User: The target is a cupin domain protein from Pelotomaculum, and the site is mostly loop, mixing charged side chains, rings and exposed backbone. How can a helical minibinder satisfy the polar groups while covering the nonpolar ones?

Target sequence: MMSGDYHFVERILAGKIGYLGQEDLVVEDLEWYPHAKFKGVFQKNMVKGDTNGGKFSCHLVKIEDGFEIGDHIHEGRWELHEVVGGTGLGYMAGRKIVYEPGVTVVVPDSVEHKIVANRGDVYILAKFIPALI

Starting binder: NLYREVKRLFAKTQDKLYAKRDKIKAAIKKTKSKKGKKALKKQLEQHDTFAENTVLAFADLLDRLRQ

Predicted complex (target, then binder):
Amino acid sequence: MMSGDYHFVERILAGKIGYLGQEDLVVEDLEWYPHAKFKGVFQKNMVKGDTNGGKFSCHLVKIEDGFEIGDHIHEGRWELHEVVGGTGLGYMAGRKIVYEPGVTVVVPDSVEHKIVANRGDVYILAKFIPALI
Amino acid sequence: NLYREVKRLFAKTQDKLYAKRDKIKAAIKKTKSKKGKKALKKQLEQHDTFAENTVLAFADLLDRLRQ
Repeated sequence: MMSGDYHFVERILAGKIGYLGQEDLVVEDLEWYPHAKFKGVFQKNMVKGDTNGGKFSCHLVKIEDGFEIGDHIHEGRWELHEVVGGTGLGYMAGRKIVYEPGVTVVVPDSVEHKIVANRGDVYILAKFIPALI
Repeated sequence: NLYREVKRLFAKTQDKLYAKRDKIKAAIKKTKSKKGKKALKKQLEQHDTFAENTVLAFADLLDRLRQ
């Protein structure tokens, strides 16, 4: 088995997303789709802004081993990254941050950041405030 | 069925979007003038906006078809 701990993300993938006043969504039924810019990066739309007036969105992001989300900025949006599987490296504002399960990273708006997977796949719950979609 | 056909179209569209993005990036790398690079970087930005919107629309449609 490759390095990295994937037990938590496996539970997320087998889980549900609960909404007040509607049926739960089953995470396994949500589409994995490729990132528009970064090859080897895939996403699930866990929580969309239309459920909460555009206040936030939540995306499960997979960066396959050997790939990266390159330097990028989401102007006007804060991001909260919760690492839920694997081990990788984040770069933000000249800092190097180890991305491993249990790490939470706050990305202020207009701050460029990059995330590299170099020791197996990396899984991140990425939250955008306000909603990305 | 419709889900499978939309998924096939998404994959083909994404391949074309990646290929076009690669071509623009290569043109930026080859271009020596500052003005030329700036124009091509604007093209890349416009392409990326279109690609992001397109990918999100396909993903949303596929989620709705699975539900």

Advisor: It starts with two helices against the target loop running from L30 to K39. Binder Y3 and K7 meet target E31, F10 lies against Y33 and P34, and Q14 and Y18 hydrogen-bond to the H35 backbone. The second helix also covers Y33, along with A36 and I133. Every structure here, and every gain, loss or tie, is a computational estimate rather than a measurement.

User: What happens with R21Q, L62F and Q67A in the binder?

Advisor: The candidate is a predicted loss. Q21 trades packing against target K37 for a backbone hydrogen bond, F62 shifts from target E31 to Y33, and A67 gives up a marginal contact. Binder Q14 also loses its bond to H35. No single mutation can be blamed.

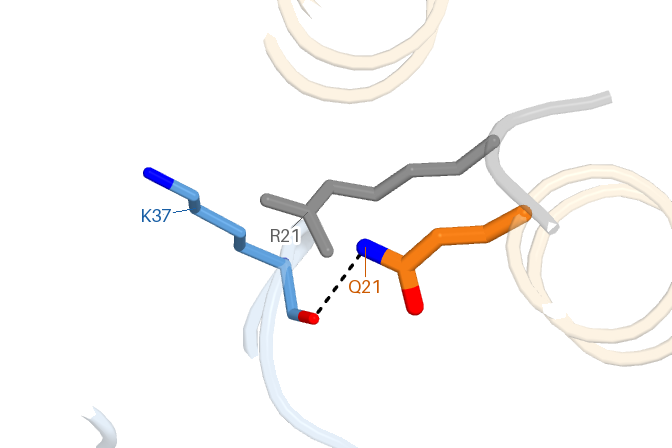
R21Q beside target K37, with the old side chain gray, the new one orange and the target blue. Here and below, any dashes link polar atoms that lie close in one sampled model; the description keeps to bonds found in a majority of the models.

User: And R66E alone?

Advisor: It is predicted to make little difference. The arginine's bonds to the backbone of target E28 and D29 disappear, and the glutamate sits near the like-charged E31. New first-helix contacts, including Q14 to the target A36 backbone, may compensate. The start remains the running best.

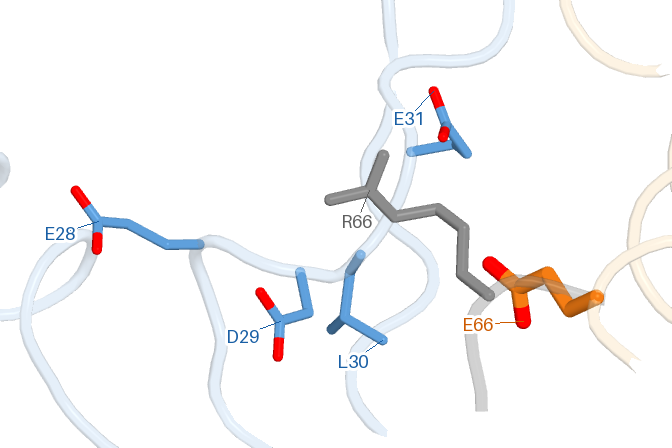
R66E with target E28, D29, L30 and E31.

User: How about K7R, R21Y and L62H?

Advisor: Together they give a predicted loss. R7 keeps the salt bridge to target E31, Y21 still rests on K37, and H62 adds a hydrogen bond to Y33. However, binder Y3 and D63 lose their hydrogen bonds to E31, which may outweigh that addition.

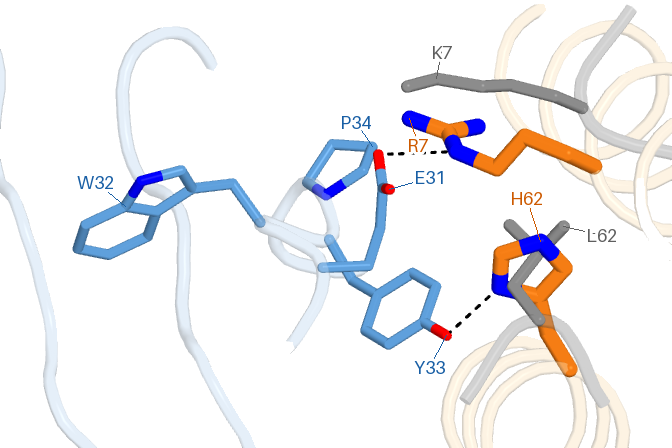
K7R and L62H near target E31, W32, Y33 and P34.

User: What do D22P, L56E and A59I do?

Advisor: The predicted loss is large, with no reliable binding arrangement to inspect. Proline could disrupt the first helix and removes a salt bridge to target K39. Glutamate puts a charge where leucine covered target Y33 and I133, and isoleucine adds bulk beside Y33.

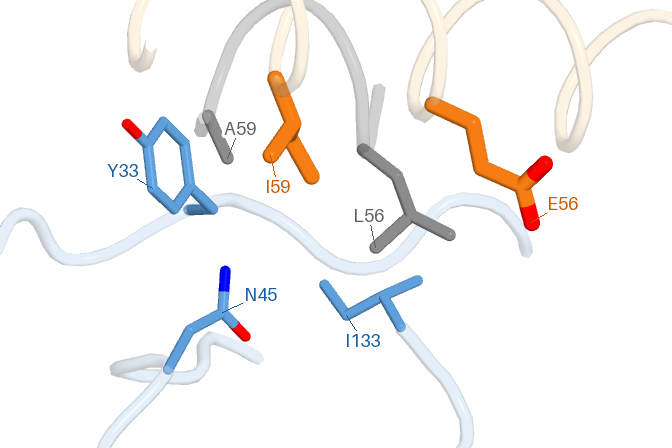
A59I and L56E with target Y33, N45 and I133.

User: Suppose the mutations are R21K, D22S and R66Y.

Advisor: Again a large predicted loss, and the binder cannot be placed with confidence. The original residues touched target K37, K39 and the E28–D29 backbone, respectively. Disturbing both ends of the site at once may be too much.

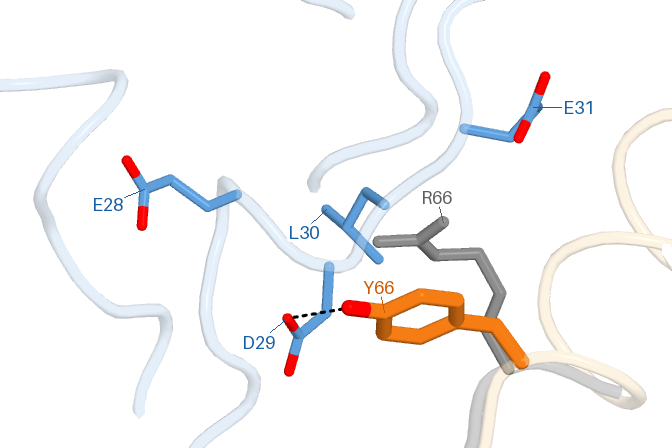
R66Y beside target E28, D29, L30 and E31.

User: What about Y18Q?

Advisor: That is a predicted loss. Tyrosine bonded to the target H35 backbone and lay against K39, while glutamine finds no lasting contact. Binder F10 also leaves P34, and Q14 lets go of H35, suggesting that the ring helps seat this whole stretch of helix.

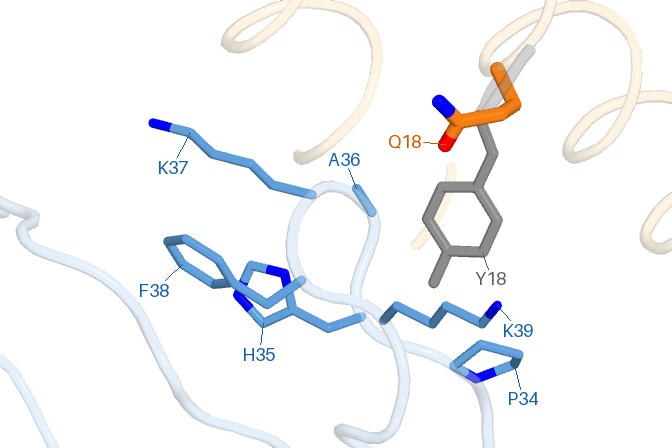
Y18Q along the target loop from P34 to K39.

User: And F10T, Y18N and R21D together?

Advisor: They bring a large predicted loss, with no trustworthy complex. Shorter polar residues replace side chains that covered target Y33, P34, K37 and K39. Aspartate might seem suited to K37, but any attraction appears insufficient when so much packing goes.

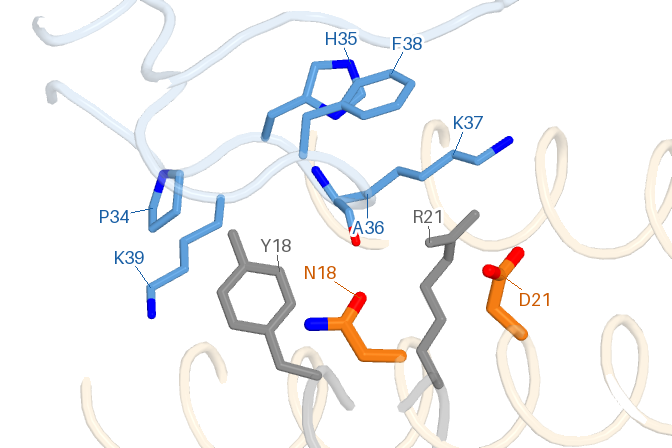
Y18N and R21D with target residues P34 through K39.

User: How does F10E fare?

Advisor: It is a predicted gain and becomes the running best. Glutamate leaves target Y33 but still touches P34, presumably through its carbon stem. Binder K7 picks up the target W32 backbone, and Y18 spreads onto K37 and F38, although the salt bridges from D22 and D60 go. Removing the ring may let the helix settle differently against the loop.

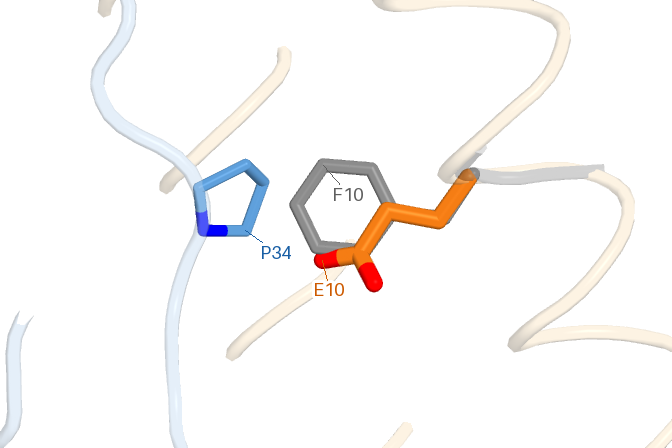
F10E beside target P34, with the old binder laid onto the new pose.

User: From there, what about Y3P, E10K and V55I?

Advisor: A large loss is predicted, and no convincing pose emerges. Proline cannot make tyrosine's hydrogen bond to target E31, lysine reverses the charge beside P34, and isoleucine enlarges the side chain facing A36. Any of these could contribute.

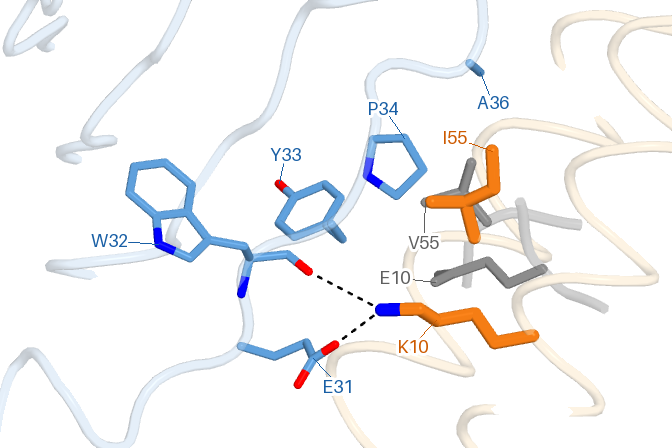
V55I and E10K with target E31, W32, Y33, P34 and A36.

User: What follows from K25L, T49K and A59G?

Advisor: The prediction is essentially unchanged, so they are not kept. Positions 25 and 49 have no persistent target contact before or after. G59 only grazes target Y33, where alanine packed, and a new salt bridge from binder D15 to target K39 may offset that.

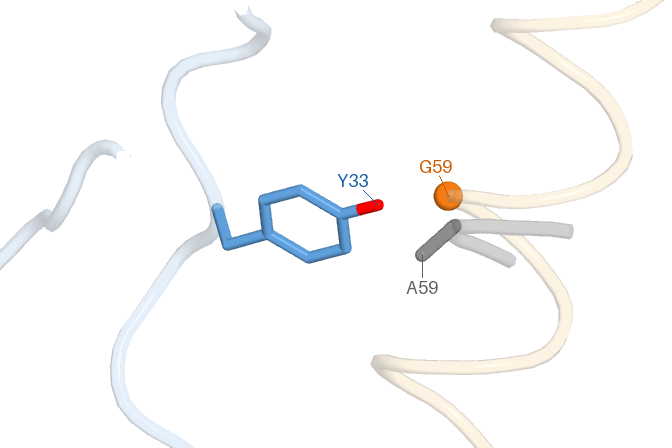
A59G next to target Y33.

User: And Y3K, Y18I and R66D?

Advisor: This candidate suffers a large predicted loss, with no dependable placement. Target E31 loses its tyrosine partner, and aspartate replaces the arginine that forms a salt bridge with it in the running best. Isoleucine also cannot reproduce Y18's hydrogen bond to target H35.

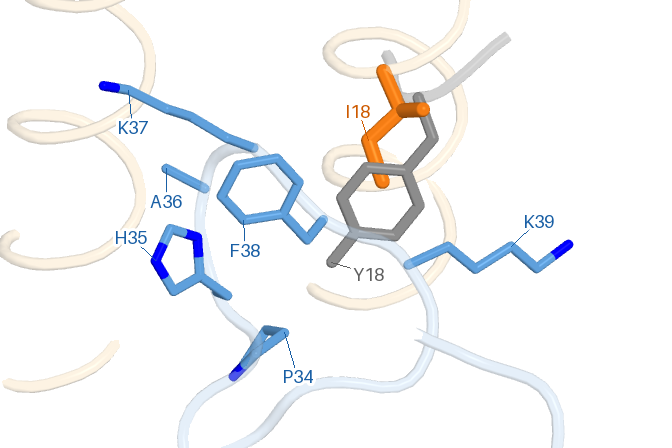
Y18I facing the target loop from P34 to K39.

User: What about A59Q, D63E and R66K?

Advisor: A predicted gain, and all three carry forward. Q59 still packs against target Y33, and its amide reaches N45 for a hydrogen bond. E63 preserves the bond to Y33 that D63 had in the running best. K66 keeps the E31 salt bridge and adds a bond to the D29 backbone. The extra polar contacts plausibly help, though their shares are unknown.

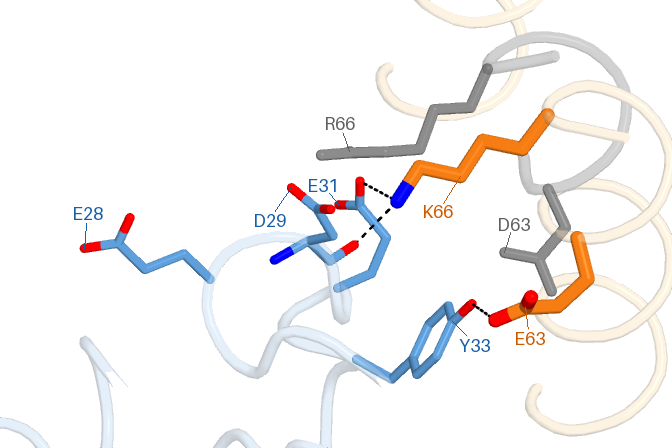
R66K and D63E with target E28, D29, E31 and Y33.

User: How do Q46R, N53D and L62I compare with that?

Advisor: They yield a predicted gain, making this the running best. I62 touches both target E31 and Y33, where leucine was reaching only Y33. Positions 46 and 53 stay clear of the target but could affect the binder's fold or charge, so isoleucine cannot take sole credit.

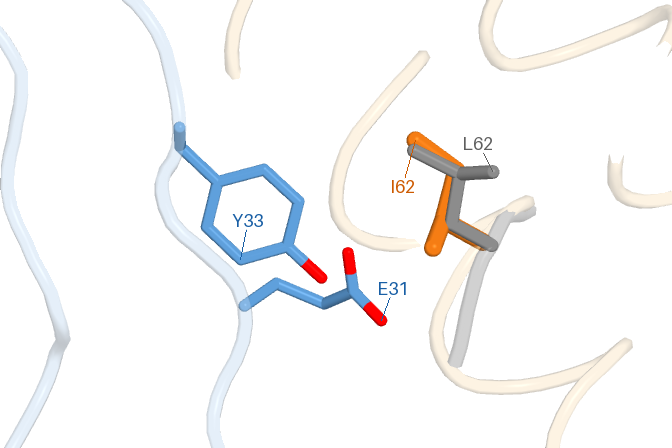
L62I with target E31 and Y33.

User: Then E10Y, A51V and I62Y?

Advisor: The result is a large predicted loss. Y10 still touches target P34, V51 still touches A36, and Y62 even adds a hydrogen bond to E31, while binder Y3 stops packing there. Crowding is possible, but these contacts do not explain the size of the drop.

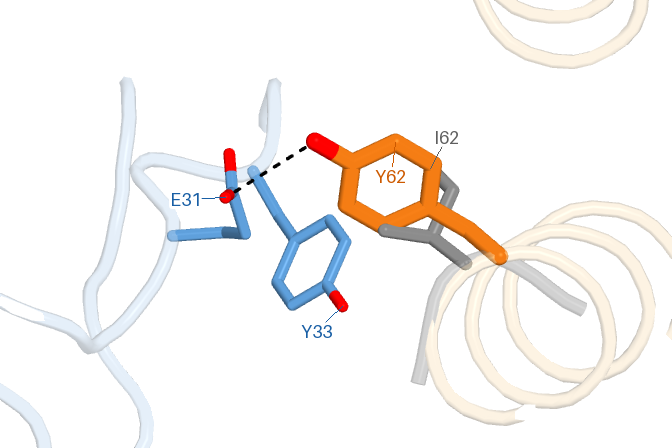
I62Y with target E31 and Y33.

User: What do A51S, E52K and Q59I do?

Advisor: They amount to a predicted loss. S51 stays against target A36, and position 52 remains peripheral. I59 keeps the packing on target Y33 but cannot hydrogen-bond to N45, a likely contributor, though it is not isolated here.

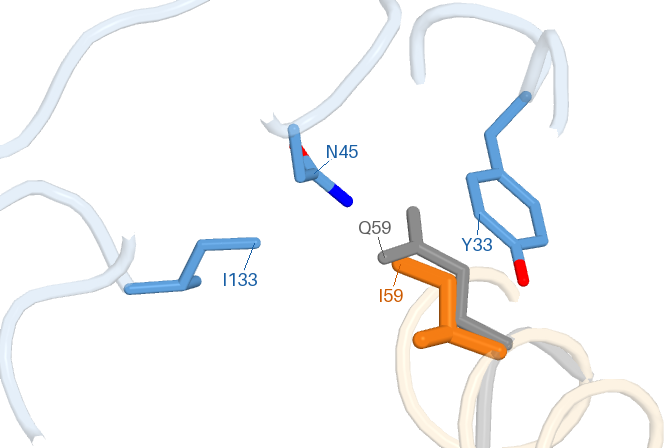
Q59I with target Y33, N45 and I133.

User: And Q59P by itself?

Advisor: It causes a large predicted loss. Proline still touches target Y33, but the bond to N45 is gone. Since alanine and glycine were tolerated earlier without that bond, proline probably also strains the second helix, having no backbone NH to donate.

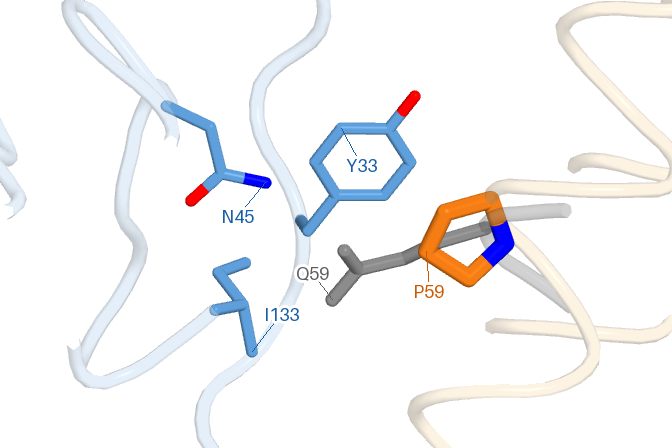
Q59P with target Y33, N45 and I133.

User: Which design comes out best overall?

Advisor: The one carrying F10E, Q46R, N53D, A59Q, L62I, D63E and R66K. It is a large predicted gain over the start, with a confidently modelled interface.

Final binder: NLYREVKRLEAKTQDKLYAKRDKIKAAIKKTKSKKGKKALKKQLERHDTFAEDTVLAFQDLIERLKQ

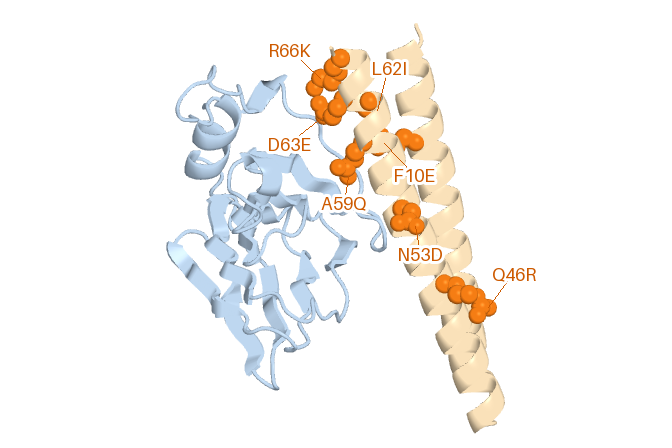
The final complex, with the target pale blue, the binder pale orange and side chains that differ from the start as orange spheres.

User: So what does this target want from a binder?

Advisor: The predictions favor packing along its loop, secured by hydrogen bonds. On the first helix, that means tyrosine at 18 to bond to the target H35 backbone and cover K37 to K39, with Q14 alongside, and glutamate rather than phenylalanine at 10 beside P34. Binder Y3, K7 and K66 surround target E31, although the charge at 66 appears negotiable.

On the second helix, they favor glutamine at 59 to link target Y33 and N45, glutamate at 63 to bond to Y33, and an aliphatic side chain such as isoleucine at 62. Nonpolar A51 and V55 cover target A36, and L56 covers I133.

They disfavor replacing Y18 and putting proline within a helix. Rings at 62 also appear only in losing candidates, though always alongside other mutations, and the hydrogen bonds some of them add do not rescue those designs.